Editing a nanobody against a Microviridae nonstructural protein

The target is a nonstructural protein from Microviridae sp., possibly a single domain of it: MLKFMYAIYDQATQAWLEPFCQDTDAAAERQFLNVISNVELMRNAPADFDLYVIGTFSTRDGTISAKETVQKVVNGLSLVQAHNQRIAHENAQVGDVSSVQSGSESRDTTL

The starting binder is a nanobody, numbered sequentially rather than by an antibody scheme: EVQLVESGGGVVQPGGSLRLSCVASRIDFNLLSMAWYRQTPGNQRDWLATILILDRKIYADSVKGRFTVSRDNAKNTVYLQMNSLRPEDTALYYCRDLDSGYWGQGTLVTVSS

Folding the sequences together gives this model.
Amino acid sequence: MLKFMYAIYDQATQAWLEPFCQDTDAAAERQFLNVISNVELMRNAPADFDLYVIGTFSTRDGTISAKETVQKVVNGLSLVQAHNQRIAHENAQVGDVSSVQSGSESRDTTL
Amino acid sequence: EVQLVESGGGVVQPGGSLRLSCVASRIDFNLLSMAWYRQTPGNQRDWLATILILDRKIYADSVKGRFTVSRDNAKNTVYLQMNSLRPEDTALYYCRDLDSGYWGQGTLVTVSS
Repeated sequence: MLKFMYAIYDQATQAWLEPFCQDTDAAAERQFLNVISNVELMRNAPADFDLYVIGTFSTRDGTISAKETVQKVVNGLSLVQAHNQRIAHENAQVGDVSSVQSGSESRDTTL
Repeated sequence: EVQLVESGGGVVQPGGSLRLSCVASRIDFNLLSMAWYRQTPGNQRDWLATILILDRKIYADSVKGRFTVSRDNAKNTVYLQMNSLRPEDTALYYCRDLDSGYWGQGTLVTVSS
């Protein structure tokens, strides 16, 4: 089975953090959100960090195939903002009170 | 896969305080965006408070100023601090992981003289 390999790039230090494997970009994004939430440097400056897909890993034989060109998946701040906005919309749809936009508390959304 | 467990419910006098906790049963699954609800018999679940990524917090008007949601990332735990409790706060309190939609089992809070 192939897993995709991801790594977080720190724009401020121009360095890569340790890579990790996930089955999908969505799963990697959730792990990226977890790291952002728990690592103080990323909590304070999520815009400095980008998630990239960098290759594949075979769980059958342990081989790694690097991408010829690493591909940016998402910026850390953009991901947090999109996640929070999506959560607010989904909760409004099930009758939950939510009016959350990044940086906005009150609006036309029914509670 | 993810199991949420509320705790901290109990019996308290009007004007009292309680702190509820919500944890995930799996250490490898972090709580990200979480909300607290409560329910009385025969009624819908009422939303109370939400804590989002980077600790953005939103409250229902009915509890604003009395309830505070918070998080301890090191313990992977979300809290609801309930102050100035009133008899109408008596309910079964639930946490919910907003990304997955899973609910906890609930913890009972009773406010009575």

All structures and binding outcomes here are computed predictions, and none has been measured in an experiment.

The first mutant carries L98->F in CDR3 and is predicted to engage the target about as tightly as the baseline, which for now is the starting design. The binder's L98 rests against the target's I87 and N91, whereas the larger phenylalanine reaches only I87. The binder also shifts, bringing its I58 against the target's A88. The contact gained may offset the one lost, and the edit is not kept.

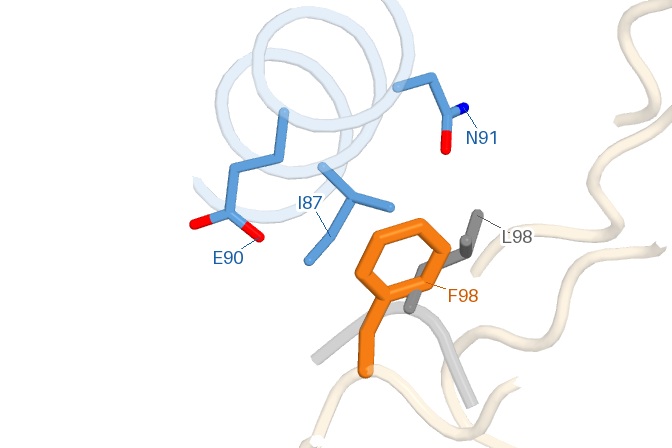
L98->F beside the target's I87, E90 and N91, with the old side chain in gray, the new one in orange and target residues in blue. These views use one predicted model apiece and draw its polar contacts as dashes; some don't hold up in repeat predictions, and the text doesn't count them.

Next comes N30->F in CDR1 together with I58->L in CDR2, and predicted binding is roughly equivalent to the baseline's. The binder's N30 lies against the target's N34 and hydrogen bonds to it. In a shifted pose, phenylalanine keeps that packing and has a backbone hydrogen bond with the target's R30 instead. Neither isoleucine nor leucine at binder position 58 touches the target consistently. The bond to N34 appears to be replaceable, and the baseline stands.

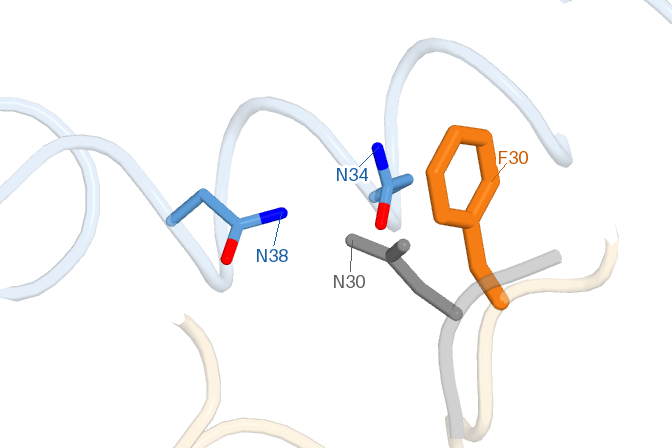
N30->F with the target's N34 and N38.

Following L32->E in CDR1, predicted binding is reduced. The binder's leucine lies against the target's R30, and one might expect a glutamate to pair with that arginine. Instead it hardly reaches it, the pose moves, and the binder's D99 loses its salt bridges to the target's R30 and R86. An arginine offers a stretch of hydrocarbon as well as a charge, and the leucine may be using that surface to hold the binder in place. The edit is dropped.

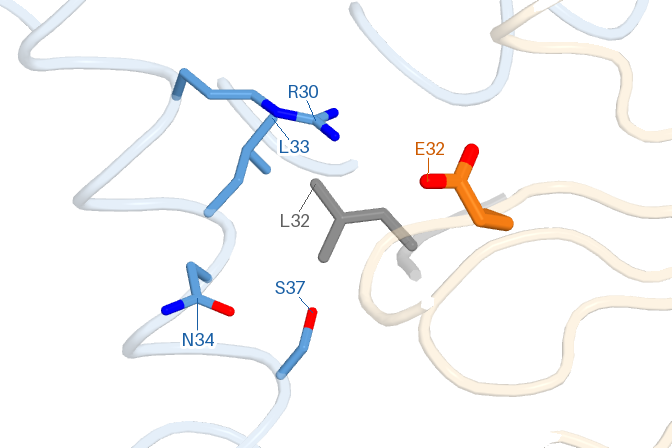
L32->E among the target's R30, L33, N34 and S37.

With S33->G, also in CDR1, the complex is likely far looser than the baseline's. The binder's serine hydrogen bonds to the target's H83 and sits against I87. With glycine, no reliable binding pose emerges, so there are no new contacts to compare. Glycine removes the hydroxyl and makes the backbone more flexible, and either effect could unsettle the loop. Serine stays.

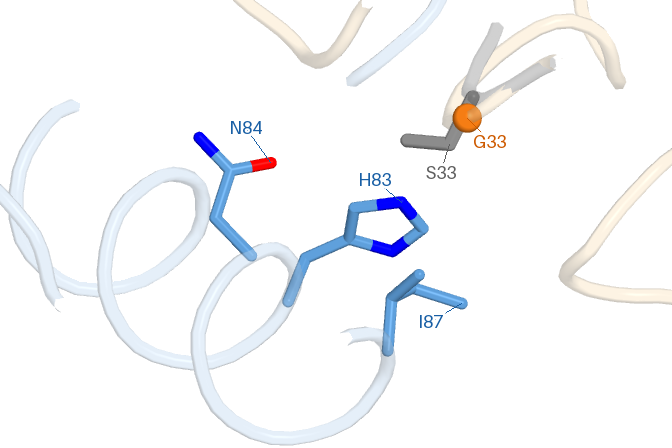
S33->G, with the mutant laid onto the earlier design's pose, near the target's H83, N84 and I87.

For the L52->Y mutant, in CDR2, predicted affinity falls steeply. The binder's L52 fits against the target's N84 and I87, which lie about a turn apart on a helix. The tyrosine version cannot be placed on the target with any confidence. A plausible reading is that this spot has room for a leucine but not for a long, rigid aromatic side chain, so the baseline keeps L52.

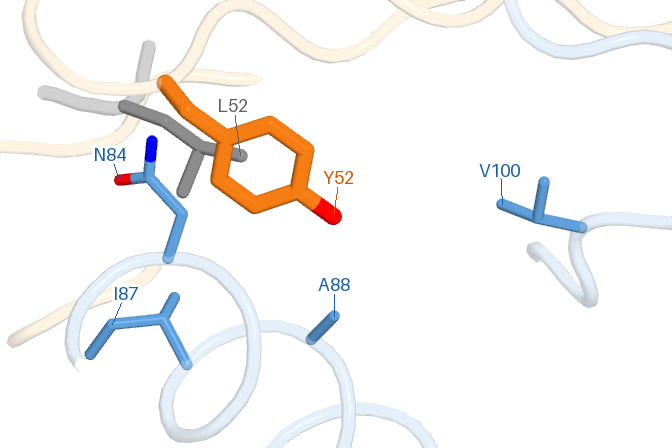
L52->Y with the target's N84, I87, A88 and V100.

What the CDR2 pair R56->E and I58->H does is boost predicted binding. Neither original residue has a lasting contact with the target. After the edits the pose adjusts and the binder's E56 hydrogen bonds to the target's N84, while H58 still finds no regular partner. A carboxylate is a good acceptor for an asparagine's amide, which makes the new bond an attractive explanation, but the edits arrive together and neither can be credited alone. Both go into the new baseline.

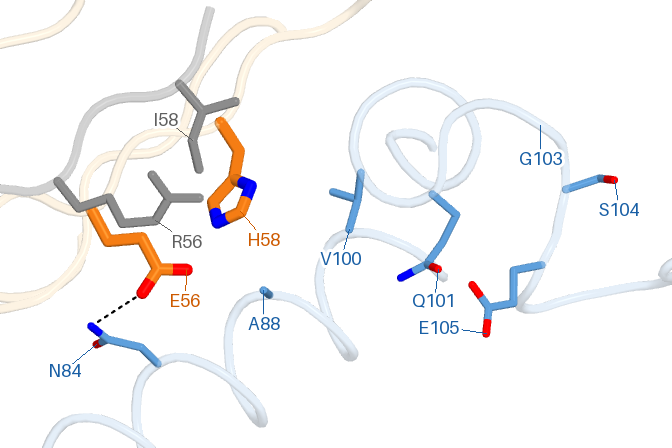
R56->E and I58->H, with target residues including N84, A88, V100 and Q101.

The binder bearing N30->I is modelled to hold the target about as tightly as this baseline does. In the current pose the binder's N30 simply leans on the target's N34, and isoleucine does the same, with some movement of the binder. Together with the earlier phenylalanine, this suggests that the position accepts polar and nonpolar side chains alike. Asparagine is retained.

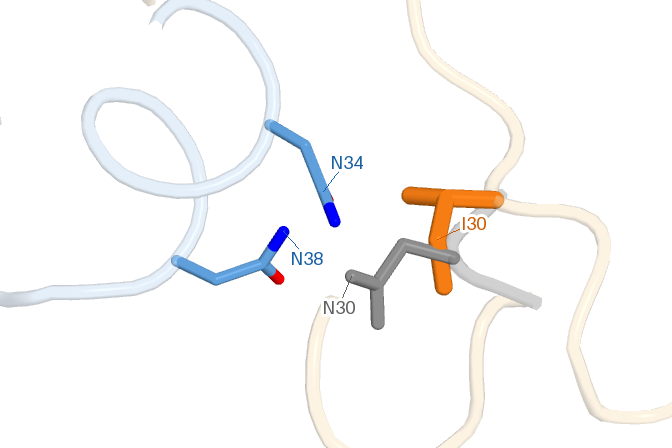
N30->I next to the target's N34 and N38.

Set against the baseline, Y59->S in CDR2 is about equivalent in predicted binding. Neither the binder's tyrosine nor the serine that replaces it makes a stable contact with the target. Removing a whole aromatic ring probably matters little here because it lies outside the interface. The baseline is unchanged.

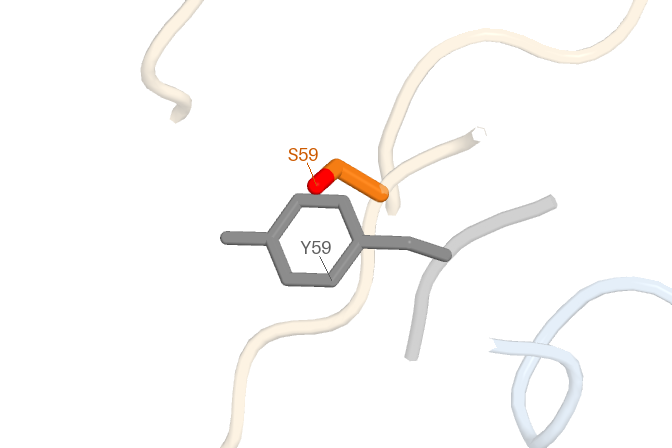
Y59->S, with no target residue close enough to be drawn.

After L98->P in CDR3, computed binding is enhanced. Like the phenylalanine tried here earlier, proline keeps the contact with the target's I87 and gives up the one with N91. This time other binder residues take up N91: the framework's W47 settles against it and T50 in CDR2 hydrogen bonds to it. The binder's L32 also gains a contact with the target's L33. Proline is compact and restricts the backbone, so it may shape CDR3 in a way that lets these neighbours approach. The edit is carried forward.

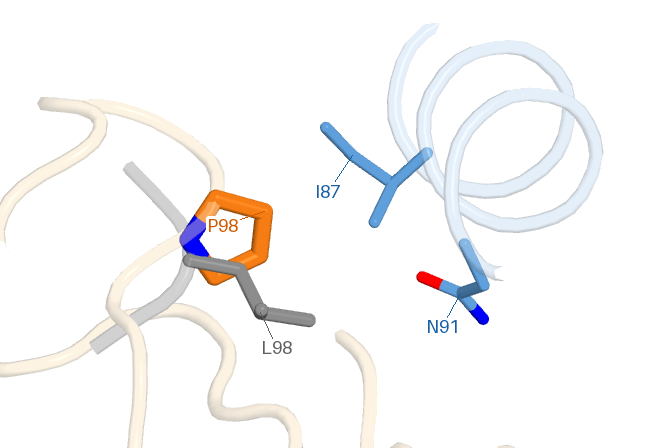
L98->P with the target's I87 and N91.

The complex formed with I53->V in CDR2 is likely tighter than the baseline's. The binder's isoleucine touches the target's L33, V80 and H83, and has a backbone hydrogen bond with N84. Valine, one carbon smaller, keeps only V80 and the backbone bond. Elsewhere the binder's R96 comes to rest on the target's V94, and its N73 loses a hydrogen bond to the backbone of the target's S37. The contacts do not readily explain the gain, though a smaller branched side chain may let the binder seat more comfortably. V53 joins the baseline.

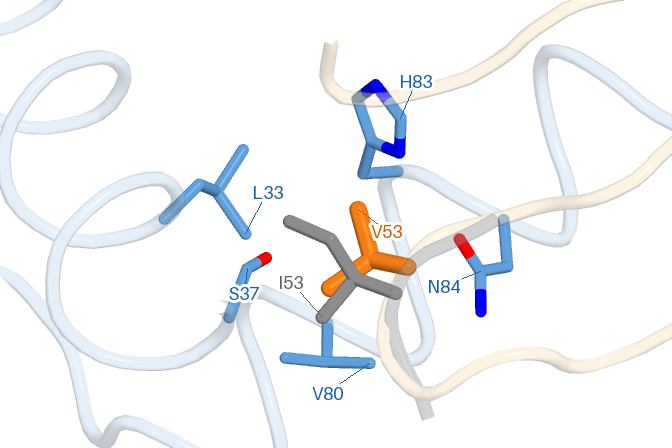
I53->V among the target's L33, S37, V80, H83 and N84.

For the mutant combining T50->Y and H58->W in CDR2, expected affinity falls. The binder's T50 hydrogen bonds to the target's N91, while its H58 only grazes A88. In a shifted pose, the tyrosine lies against A88 and N91 and bonds to the backbone of A88, and the tryptophan reaches the target's R107. The added bulk may push the binder out of a better position, or the lost threonine bond may matter, but the two edits cannot be separated. Neither is kept.

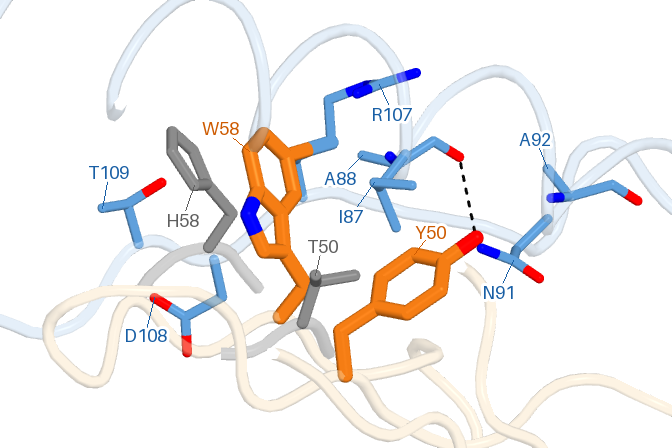
T50->Y and H58->W, with target residues including I87, A88, N91 and R107.

Pairing R26->N in CDR1 with L54->D in CDR2 sharply reduces predicted binding. Binder position 26 makes no persistent contact with either side chain. The binder's L54 lies against the target's R43 and V80, whereas aspartate keeps V80, leaves R43 and hydrogen bonds to N84. As the pose moves, the binder's V53 and E56 lose their bonds to the target's N84, and its D99 loses its bond to H83. New contacts from the binder's L32 to the target's H83, and from its S33 to H83 and I87, apparently do not compensate. The aspartate may be competing with its own neighbours for N84, although it is not tested alone. Both edits are discarded.

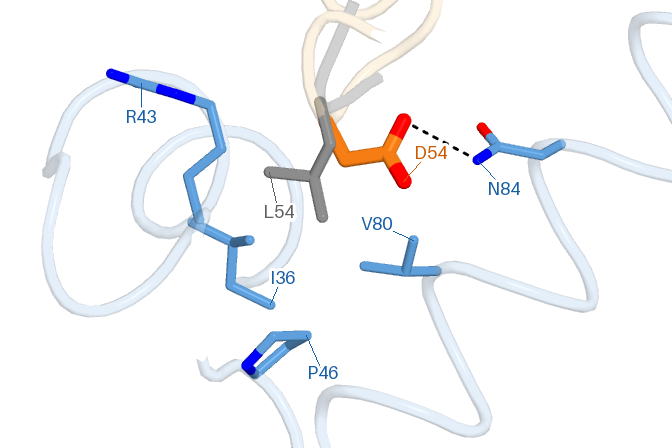
L54->D with the target's I36, R43, P46, V80 and N84.

The binder bearing R26->N and the CDR3 edit S100->W is predicted to engage the target less tightly than the baseline does. Binder position 26 again stays clear of the target. The binder's S100 has no regular contact either, but tryptophan reaches the target's R30 and the pose shifts. Aromatic rings often stack well on arginine, so the contacts give no clear reason for the loss. Because R26->N is never tried alone, either edit could be responsible, and the baseline stands.

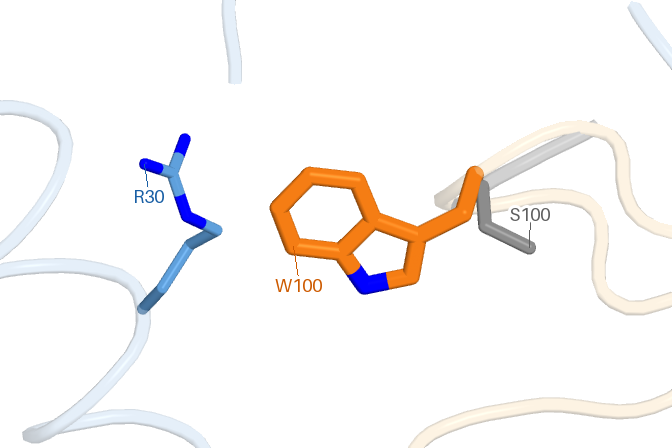
S100->W beside the target's R30.

L54->Y on its own is far weaker than the baseline in predicted binding. Tyrosine keeps the leucine's contacts with the target's R43 and V80, extends to S37 and P46, and hydrogen bonds to the backbone of I36, M42 and R43. The binder's N30 also meets the target's N38, and its V53 meets the target's L33. These contacts do not explain the result. Fitting the ring and burying its hydroxyl may cost more than the new interactions return, a reminder that more contact need not mean a better interface. Leucine stays.

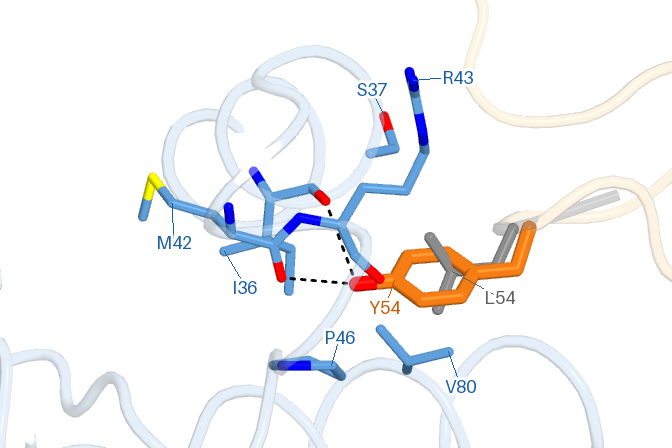
L54->Y among the target's I36, S37, M42, R43, P46 and V80.

Following L54->G with S100->T, modelled binding is greatly reduced. Glycine has no side chain to lay against the target's R43 and V80, and binder position 100 stays out of steady contact as either serine or threonine. The pose moves, and the binder's N73 regains its bond to the backbone of the target's S37. Losing the leucine is the likelier cause, though this mutant does not isolate it. Designs with a charged, a larger or no side chain at position 54 all fare badly, suggesting that the site suits a medium-sized hydrophobic residue. Neither edit is adopted.

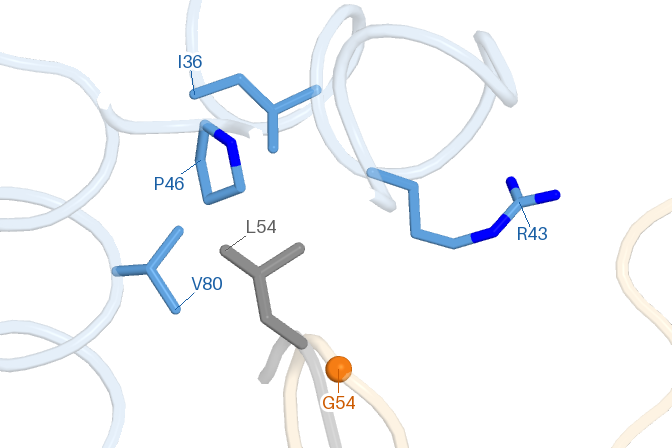
L54->G near the target's I36, R43, P46 and V80.

With V53->A and H58->D in CDR2, the complex is likely much looser than the baseline's. Alanine preserves the backbone hydrogen bond with the target's N84 but no longer reaches V80, and the aspartate, like the histidine, only brushes A88. In the shifted pose, the binder's S33 bonds to the target's H83, while its D99 gives up its own bond to H83 and forms a salt bridge with the target's R30. Trimming isoleucine to valine preserved the V80 contact, so alanine may be a step too small, but the new charge at position 58 could also contribute. The baseline is kept.

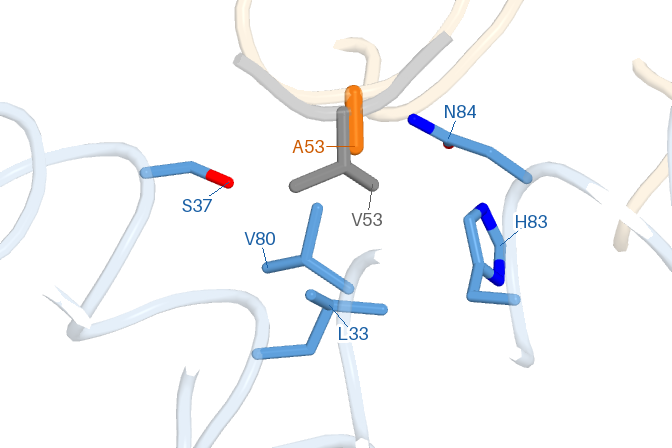
V53->A with the target's L33, S37, V80, H83 and N84.

The best design overall carries I53->V, R56->E, I58->H and L98->P. It is predicted to bind far better than the starting design, with moderate confidence in the modelled interface. Its sequence is: EVQLVESGGGVVQPGGSLRLSCVASRIDFNLLSMAWYRQTPGNQRDWLATILVLDEKHYADSVKGRFTVSRDNAKNTVYLQMNSLRPEDTALYYCRDPDSGYWGQGTLVTVSS

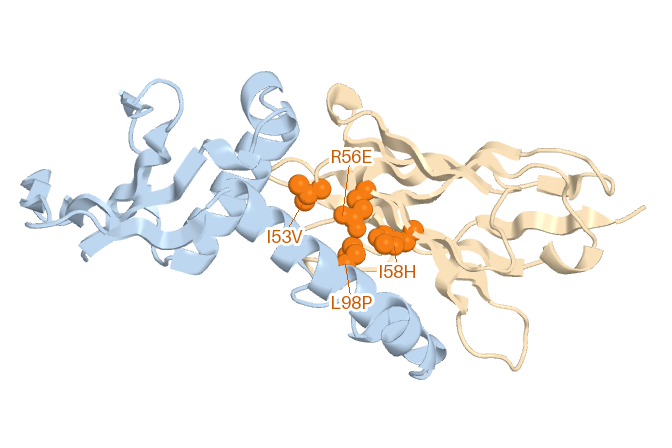
The whole final complex, with the target in pale blue, the binder in pale orange and the side chains that differ from the start as orange spheres.

The predictions favor a binder that lies along the target's helical stretch from V80 to V94, with CDR2 at the centre of the interface. There the binder does best with moderately sized aliphatic side chains: L52 against the target's N84 and I87, V53 against V80, and L54 against R43 and V80. Polar contacts surround this patch, with the binder's D55 paired to the target's R43, its E56 and V53 bonded to N84, and its T50 bonded to N91. In CDR3, the favored proline at 98 meets the target's I87, while D99 engages H83 and R86. The binder's Y37, W47, R96 and W103 extend the interface over the target's N91 and V94, though none of them is tested by an edit.

In CDR1, the predictions favor keeping leucine at 32, which ends up against the target's L33 and N34, and serine at 33, while binder positions 30 and 59 tolerate the changes tried. They argue against tyrosine at 52 or 54, glutamate at 32 and glycine at 33. Less certainly, because the edits come in pairs, they also disfavor aspartate or glycine at 54, alanine at 53, and large aromatics at 50, 58 and 100. On this target, a close fit of modest side chains is predicted to serve better than added bulk.